User: The target is large ribosomal subunit protein uL30.

Target sequence: MTYLVIRVRSDRGVTKKIRDTMAMLNLTKVNHAVLVPKNPSYDGMLQKVKDYVTWGEVETDTISALIRERGKMMGDRPVTDSDVKSNSDHSSIDSLSKAISSGESTTKDVEGMKPVFRLHPPRGSKGWGGIKRAYSVGGALGFRDEGISELAARMF

Starting nanobody, numbered sequentially along the chain: EVQLVESGGGLVQPGRSLTLSCAASGFISRDSLLGWYRQAPGKQRELVALIIKSLIIYADSVKGRFTISRDNAKNSIYLQMNSLRPEDTALYYCAKDTRDDLLGRDDEYFYWGQGTQVTVSS

Predicted starting complex, target first:
Amino acid sequence: MTYLVIRVRSDRGVTKKIRDTMAMLNLTKVNHAVLVPKNPSYDGMLQKVKDYVTWGEVETDTISALIRERGKMMGDRPVTDSDVKSNSDHSSIDSLSKAISSGESTTKDVEGMKPVFRLHPPRGSKGWGGIKRAYSVGGALGFRDEGISELAARMF
Amino acid sequence: EVQLVESGGGLVQPGRSLTLSCAASGFISRDSLLGWYRQAPGKQRELVALIIKSLIIYADSVKGRFTISRDNAKNSIYLQMNSLRPEDTALYYCAKDTRDDLLGRDDEYFYWGQGTQVTVSS
């Protein structure tokens, strides 16, 4: 199982510990997103940065669209099915995305693929909304489970 | 300003199909965020489907039964609704994003249509 993690808040006033954890996640700018495995190590990292990110579990269809629309190879060119076939054990973006969804692969398994997805700010009403409050109380931060896919759609 | 006009609603029996259409007065493109929302009496407006670029998102309650599509040349958005259930009864709204800027807050909204009523009843 895999999380999509999106950075919501900037570095203003951030401790070194949180900044270093964000850098380890490749989340150095607002609206950047990463796919990370669901495991205790990443759960711990997400708890450390929970006041700056939002995340939830994503399925194959969302991962596939994310890679097709926002995935970049080194040199900032779009990821194609050929790139995946030539640079990994997977035959296509769809097969890679299925493996990522189950936790069997990561984007690192594609040679030359950048680990970060640069997204647009959320479209629709209110943009990010409450960037200093948790999603559970009407804000933008923290775990939003299945709500992450809707958010991702508003950020393409 | 964009105006959205929904059509195709009506009264149908459970298990039947309807196609909703939404005509937009403004330009729509692959980059436009388009969607359908619905509101049942006494409930909050809820997502039915969104489409932008290669991503389509459906609410869990409609997955496998509803299909969103668009025809950019006709500035139109569609919702094919199959296997309709009484709980699908609602006023259905077409939605389109109002802007494509990087820092939307508070003032960023969808354009909304007037809605078209769908009633699923024996």
């Amino acid at each position: 199982m895999t999380y999509l993690v999106i950075r919501v808040r900037s570095d203003r006033g951030v401790t070194k510990k949180i900044r270093d954890t964000m850098a380890m996640l490749n989340l150095t700018k607002v609206n950047h997103a990463v796919l990370v495995p669901k495991n205790p190590s990443y759960d711990g990292m997400l708890q450390k940065v929970k006041d700056y990110v939002t995340w939830g579990e994503v399925e194959t269809d969302t991962i596939s669209a994310l890679i097709r629309e926002r995935g970049k190879m080194m040199g900032d060119r779009p990821v194609t099915d050929s790139d995946v076939k030539s640079n990994s054990d997977h035959s296509s973006i769809d097969s890679l995305s299925k493996a990522i969804s189950s936790g069997e692969s990561t984007t690192k398994d594609v040679e030359g693929m950048k680990p970060v997805f640069r997204l647009h700010p959320p479209r629709g009403s209110k943009g990010w909304g409450g960037i200093k409050r948790a999603y559970s109380v009407g804000g933008a931060l923290g775990f939003r489970d299945e709500g992450i896919s809707e958010l991702a759609a508003r950020m393409f | 300003e964009v105006q959205l006009v929904e059509s195709g609603g009506g009264l149908v029996q459970p298990g039947r199909s309807l196609t909703l259409s939404c005509a937009a007065s403004g330009f729509i493109s692959r980059d436009s965020l388009l969607g359908w929302y619905r509101q049942a009496p006494g409930k909050q407006r809820e997502l039915v489907a969104l489409i932008i670029k290669s991503l389509i998102i459906y609410a869990d309650s409609v997955k496998g039964r509803f299909t969103i599509s668009r025809d950019n040349a006709k500035n139109s958005i569609y919702l094919q609704m199959n296997s309709l259930r009484p709980e699908d009864t609602a006023l259905y709204y077409c939605a389109k994003d109002t802007r494509d800027d990087l820092l939307g807050r508070d003032d960023e909204y969808f354009y909304w249509g007037q809605g078209t009523q769908v009633t699923v009843s024996s």

Expert: All structures and binding effects discussed here are computed, not measured.

User: What does arginine 105 to isoleucine, in the binder's CDR3, do?

Expert: It is predicted to be neutral, so the starting design remains the current lead. Neither side chain holds a lasting contact with the target. The binder's Glu108 gains packing against target Lys126 and Gly127, without evident benefit.

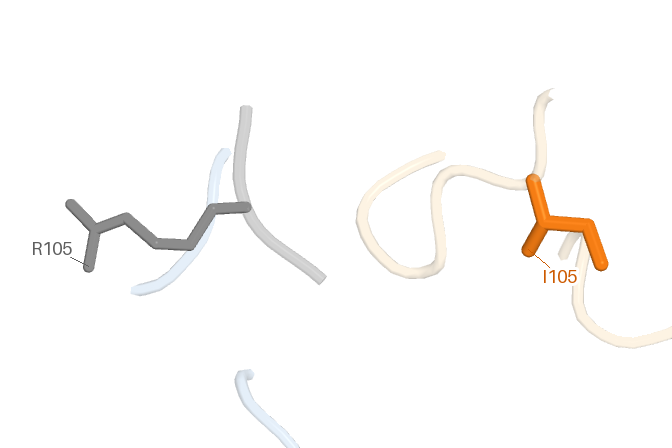
Arginine 105 to isoleucine, with the old binder overlaid on the new pose, the old side chain gray and the new orange; target residues, otherwise blue, are too distant to appear. Each close-up shows one of several predicted models, with close polar atoms joined by dashes; the discussion ignores those that don't recur across predictions.

User: What about leucine 33 to phenylalanine in CDR1, together with tyrosine 109 to phenylalanine in CDR3?

Expert: The pair is predicted to be deleterious and is dropped. In the current lead, Leu33 rests against target Arg123 and Arg154, and Tyr109 against target Lys126. The variant cannot be placed reliably, and the effect of added bulk at 33 cannot be separated from that of losing the hydroxyl at 109.

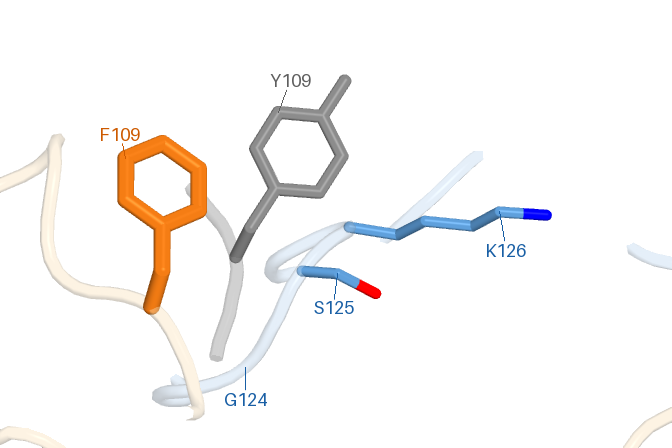
Tyrosine 109 to phenylalanine, with target Gly124, Ser125 and Lys126.

User: And leucine 50 to glutamine with serine 54 to asparagine, both in CDR2?

Expert: This step is also predicted to be deleterious, and neither replacement is kept. Leu50 only grazes target Glu150, Ala153 and Arg154, while Ser54 packs against and hydrogen-bonds to target Glu69. The variant has no dependable pose, and either change could be responsible.

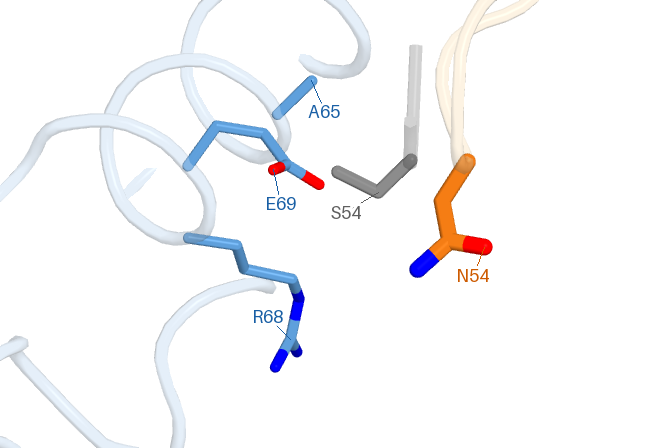
Serine 54 to asparagine, with target Ala65, Arg68 and Glu69.

User: How does isoleucine 57 to valine, in CDR2, fare?

Expert: It is predicted to be beneficial, and the variant becomes the current lead. Ile57 touches target Ser149, whereas the smaller Val57 meets both Ser149 and Glu150 as the pose shifts. The binder's Lys53 gains a salt bridge to target Glu69 and escapes the like charge of target Arg70. Leu50 now packs against target Arg154, and Leu55 against target Asp61. In exchange, Arg30 loses its salt bridge to target Glu69, and Ile52 its contact with target Ala153. Removing one carbon may let CDR2 settle more comfortably on the helices.

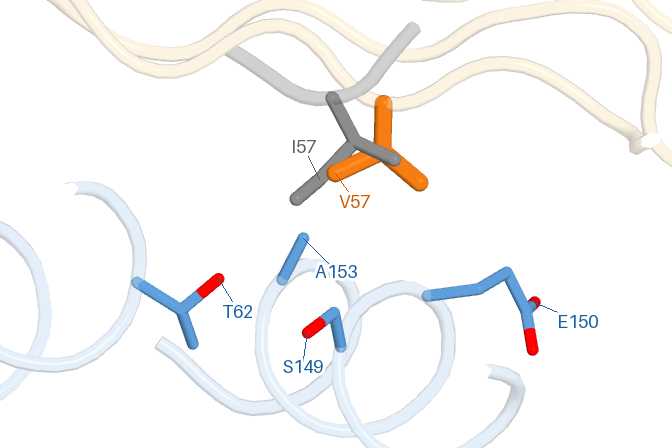
Isoleucine 57 to valine, with target Thr62, Ser149, Glu150 and Ala153.

User: What happens with leucine 55 to valine, in the same loop?

Expert: That is predicted to be strongly deleterious, so Leu55 stays. It lies against target Asp61, Ala65 and Phe156, and with valine no trustworthy pose emerges. The shorter side chain probably cannot span this patch.

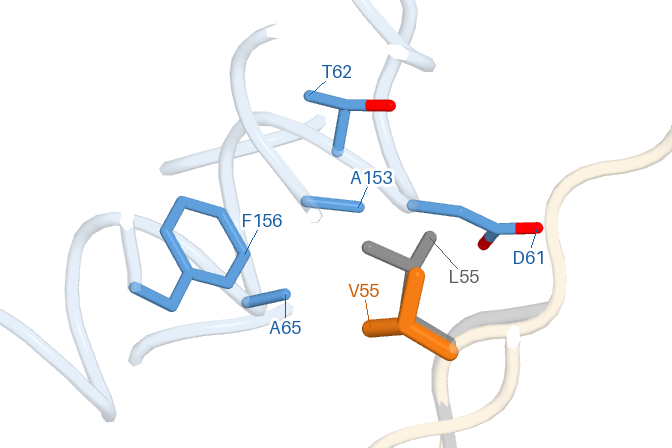
Leucine 55 to valine, overlaid on the earlier design's pose, with target Asp61, Thr62, Ala65, Ala153 and Phe156.

User: And leucine 50 to phenylalanine?

Expert: A strongly deleterious effect is predicted, and the replacement is discarded. In the current lead, Leu50 sits against target Ala153 and Arg154. A rigid aromatic ring may be too large beside that helix, though the variant's placement is too uncertain to show it.

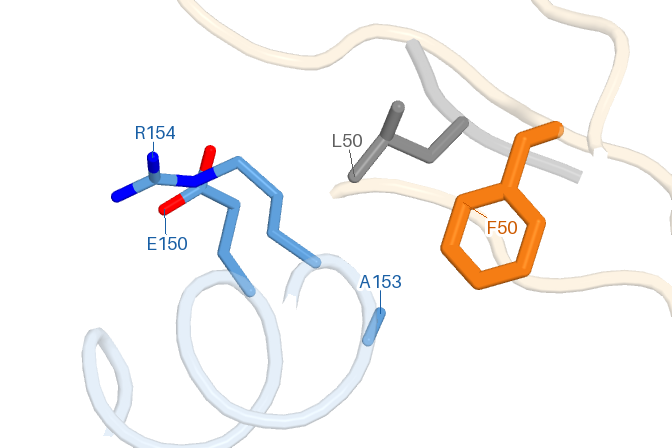
Leucine 50 to phenylalanine, with target Glu150, Ala153 and Arg154.

User: What does glutamate 108 to leucine do in CDR3?

Expert: This replacement is predicted to be beneficial and joins Val57 in the current lead. Glu108 packs against target Gly124 and Ser125. Leu108 keeps the backbone-to-backbone hydrogen bond with Gly124 but packs against target Pro121, whose nonpolar ring plausibly suits leucine.

The pose shifts as well. Leu33 gains contact with target Arg123, Leu55 reaches target Ala153, and Asp97 forms a salt bridge to Arg123, while Tyr109 leaves target His120, Pro121 and Arg123.

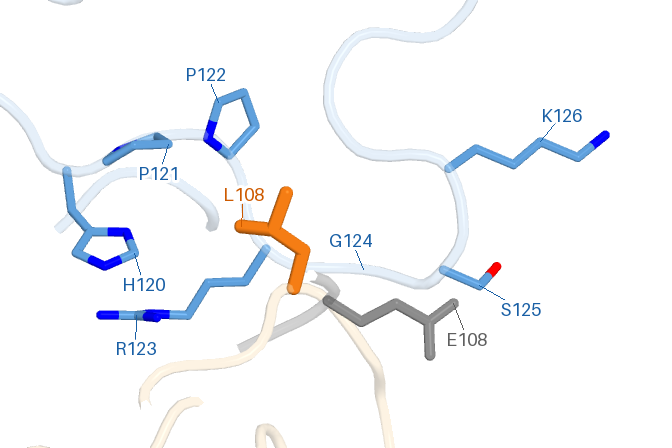
Glutamate 108 to leucine, with the target loop from His120 to Lys126.

User: How does leucine 55 to valine behave in this background?

Expert: Again it is predicted to be strongly deleterious, and it is not kept. Leu55 touches target Thr62, Ala65, Ala153 and Phe156, whereas Val55 retains only Ala65. This supports the idea that leucine's length is needed to bridge the two helices.

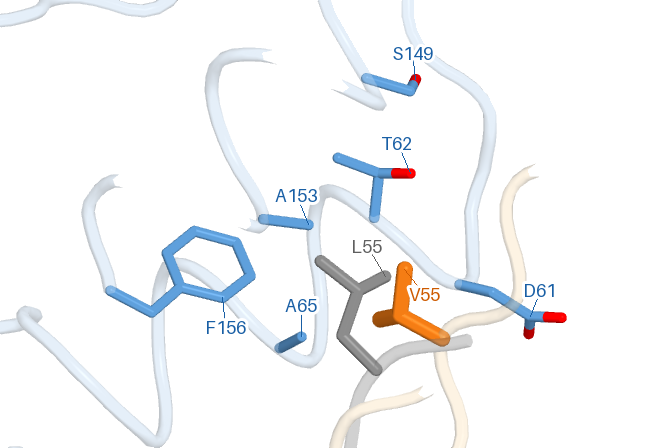
Leucine 55 to valine, with target residues including Thr62, Ala65, Ala153 and Phe156.

User: What about arginine 99 to glutamate, in CDR3?

Expert: The charge reversal is predicted to be deleterious, so Arg99 stays. Arginine sits near the like charge of target Arg123, but also hydrogen-bonds to the backbone of target Phe156. Glu99 finds no stable partner, not even Arg123. New packing of Leu50 against target Ala153 and a hydrogen bond from Lys53 to the Phe156 backbone do not compensate.

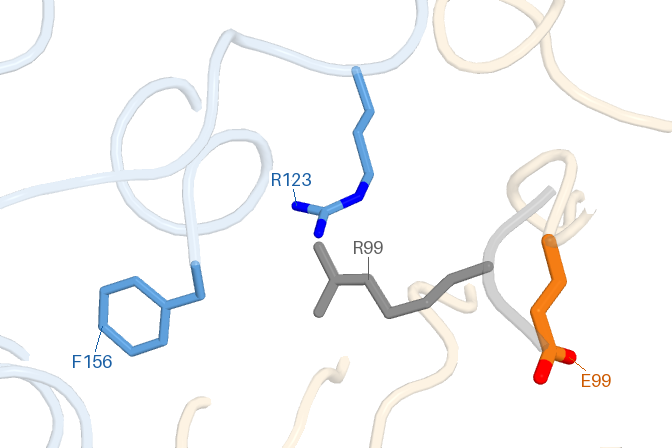
Arginine 99 to glutamate, with target Arg123 and Phe156.

User: And aspartate 106 to serine, also in CDR3?

Expert: This step is predicted to be neutral, leaving the current lead unchanged. Neither Asp106 nor Ser106 engages the target consistently.

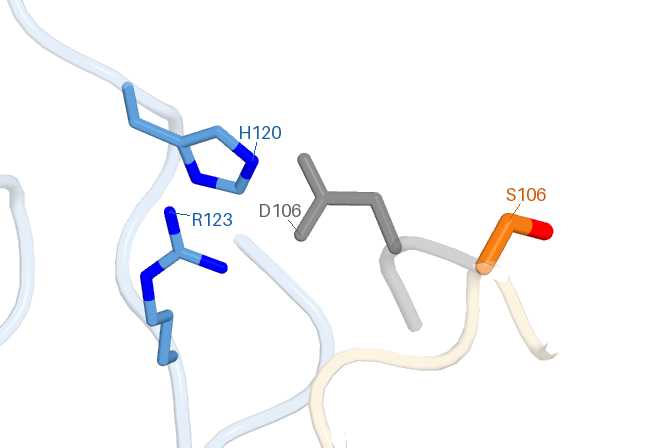
Aspartate 106 to serine, with target His120 and Arg123.

User: What about aspartate 106 to asparagine?

Expert: The prediction is again neutral, and Asp106 stays. Asparagine removes the charge at a similar size and likewise makes no lasting contact.

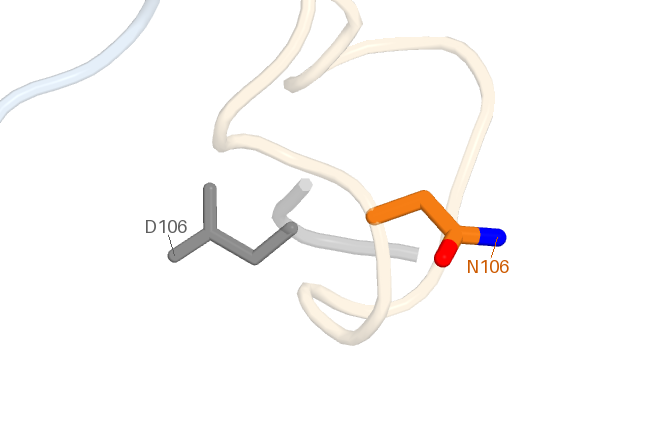
Aspartate 106 to asparagine, with the old binder overlaid on the new pose and no target residue near enough to draw.

User: And aspartate 106 to isoleucine?

Expert: It too is predicted to be neutral and is not adopted. Charged, polar and hydrophobic residues fare alike here, probably because none settles against the target.

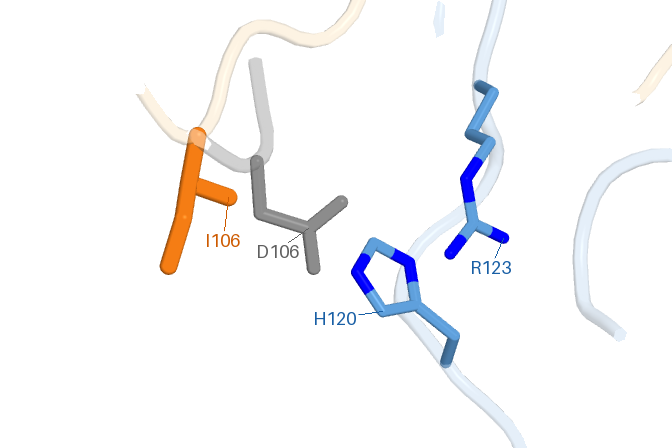
Aspartate 106 to isoleucine, with target His120 and Arg123.

User: Back in CDR2, what does leucine 50 to histidine do?

Expert: It is predicted to be strongly deleterious, so Leu50 remains. Leucine only brushes target Glu150, Ala153 and Arg154 in the current lead, yet the histidine variant has no reliable pose. Such light contacts do not explain so large an effect. Since phenylalanine and the pair containing glutamine also do poorly, an aliphatic side chain may be needed to fit here or to support the binder's own structure.

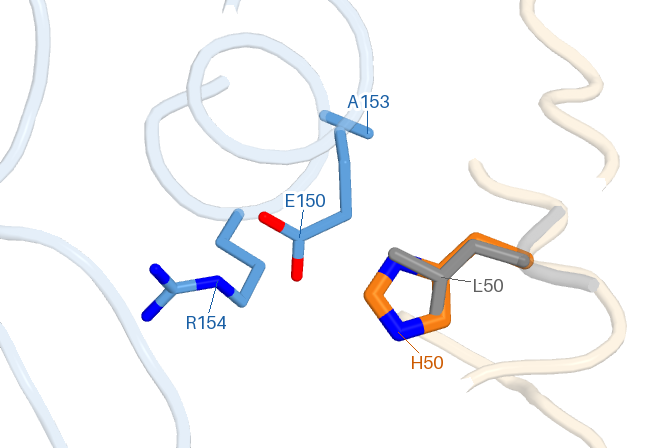
Leucine 50 to histidine, with target Glu150, Ala153 and Arg154.

User: How does arginine 99 to tryptophan fare?

Expert: A neutral result is predicted, and the current lead stands. Trp99 loses both the hydrogen bond to target Phe156 and the repulsion from target Arg123, with no firm contact of its own. Elsewhere, Leu50 packs against target Ala153, and Leu108 adds a backbone hydrogen bond with target Lys126. Arginine's hydrogen bond thus seems dispensable, which suggests that glutamate's penalty has more to do with its negative charge.

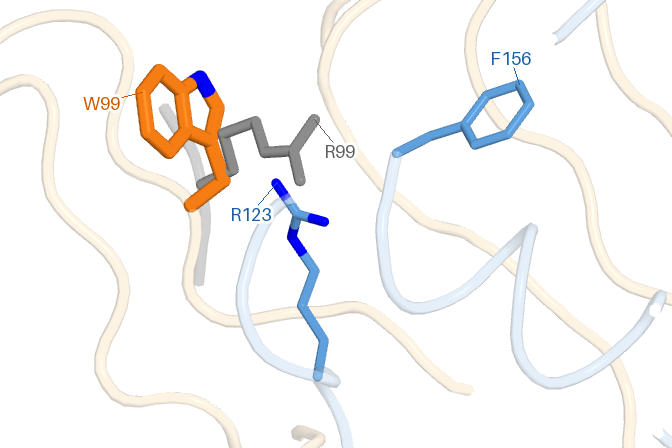
Arginine 99 to tryptophan, with target Arg123 and Phe156.

User: What about leucine 102 to proline with glycine 104 to proline, both in CDR3?

Expert: Together they are predicted to be beneficial, and both enter the current lead. Neither position makes a persistent target contact before or after, so contacts do not explain the gain. Proline restricts the backbone and may hold the loop in a useful shape, but neither replacement can be credited alone.

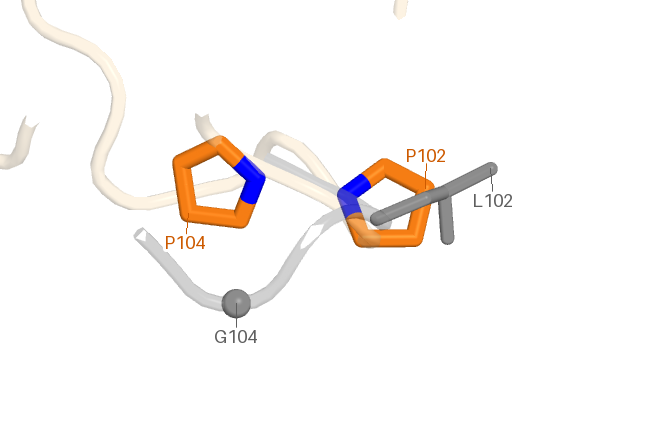
Leucine 102 to proline and glycine 104 to proline, with no target residue near enough to draw.

User: And leucine 108 to tyrosine?

Expert: That replacement is predicted to be deleterious, so Leu108 is retained. In the current lead, leucine lies against target Pro121 and Arg123. Tyrosine keeps Pro121 and the backbone bond to target Gly124 but trades Arg123 for target Lys126, and the binder's Asp107 loses its hydrogen bond to target His120. The larger ring may fit this loop less well.

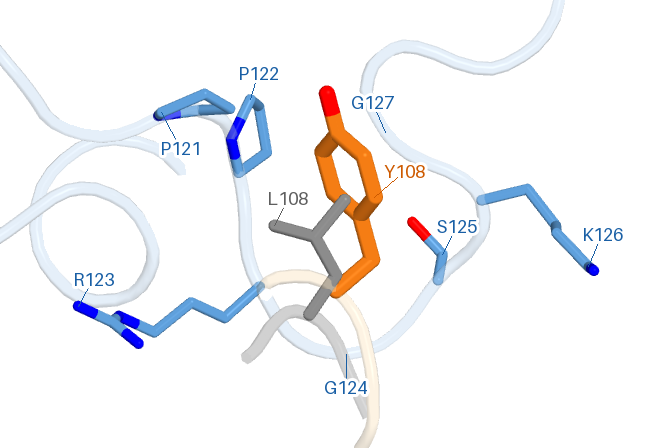
Leucine 108 to tyrosine, with the target loop from Pro121 to Gly127.

User: What happens with arginine 99 to glutamine plus phenylalanine 110 to asparagine, in CDR3?

Expert: The combination is predicted to be deleterious and is set aside. Gln99 gives up arginine's bond to target Phe156, instead touching and hydrogen-bonding to target Arg123. Phe110 rests on target Arg123 and Gly124, whereas Asn110 holds no contact.

Elsewhere, the Lys53 salt bridge to target Glu69, the Val57 contact with target Glu150 and the Asp107 bond to target His120 disappear, and Lys53 nears the like charge of target Arg70. Ser54 gains a backbone hydrogen bond to Glu69, and binder Lys63 a salt bridge to target Glu59. Losing the aromatic ring is a plausible cause, but this step does not isolate it.

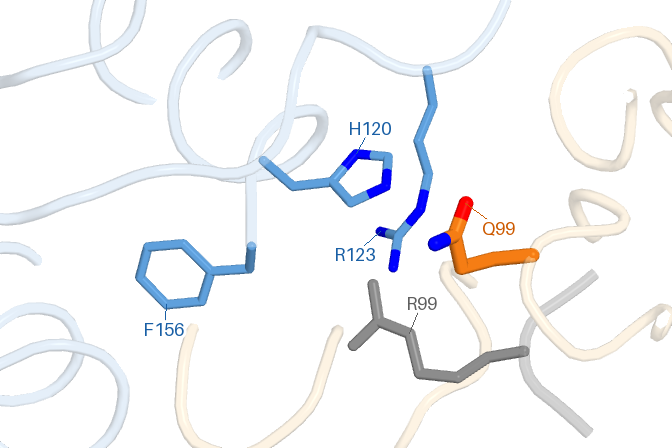
Arginine 99 to glutamine, with target His120, Arg123 and Phe156.

User: Which design is best overall?

Expert: It carries isoleucine 57 to valine, leucine 102 to proline, glycine 104 to proline and glutamate 108 to leucine. Together these are predicted to be strongly beneficial relative to the start, and the interface is modelled with confidence.

Final sequence: EVQLVESGGGLVQPGRSLTLSCAASGFISRDSLLGWYRQAPGKQRELVALIIKSLIVYADSVKGRFTISRDNAKNSIYLQMNSLRPEDTALYYCAKDTRDDPLPRDDLYFYWGQGTQVTVSS

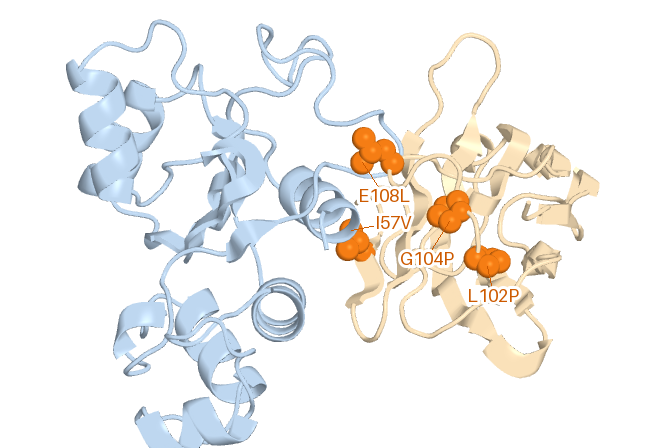
The whole final complex, with the target pale blue, the binder pale orange and side chains that differ from the start as orange spheres.

User: What does this target want from a binder?

Expert: On the target's helices, the predictions favor aliphatic side chains of closely matched size. Binder position 55 needs leucine's reach to span target Thr62, Ala65, Ala153 and Phe156, position 57 does better with valine than isoleucine, and position 50 prefers leucine. The binder's Leu33, Leu47 and Ile52 add packing, and Lys53 pairs with target Glu69.

Along the target loop from His120 to Gly124, they favor leucine at binder position 108, which combines nonpolar packing with a backbone hydrogen bond. The binder's Asp97 and Phe110 lie against target Arg123, and Asp107 bonds to His120. Away from direct contact, prolines at 102 and 104 are favored as a pair, while 105 and 106 tolerate the replacements tried.

The predictions argue against shortening Leu55, placing rings at 50, or putting tyrosine at 108 or glutamate at 99. Changes at 33, 54, 109 and 110 call for caution, though the evidence there comes only from paired replacements.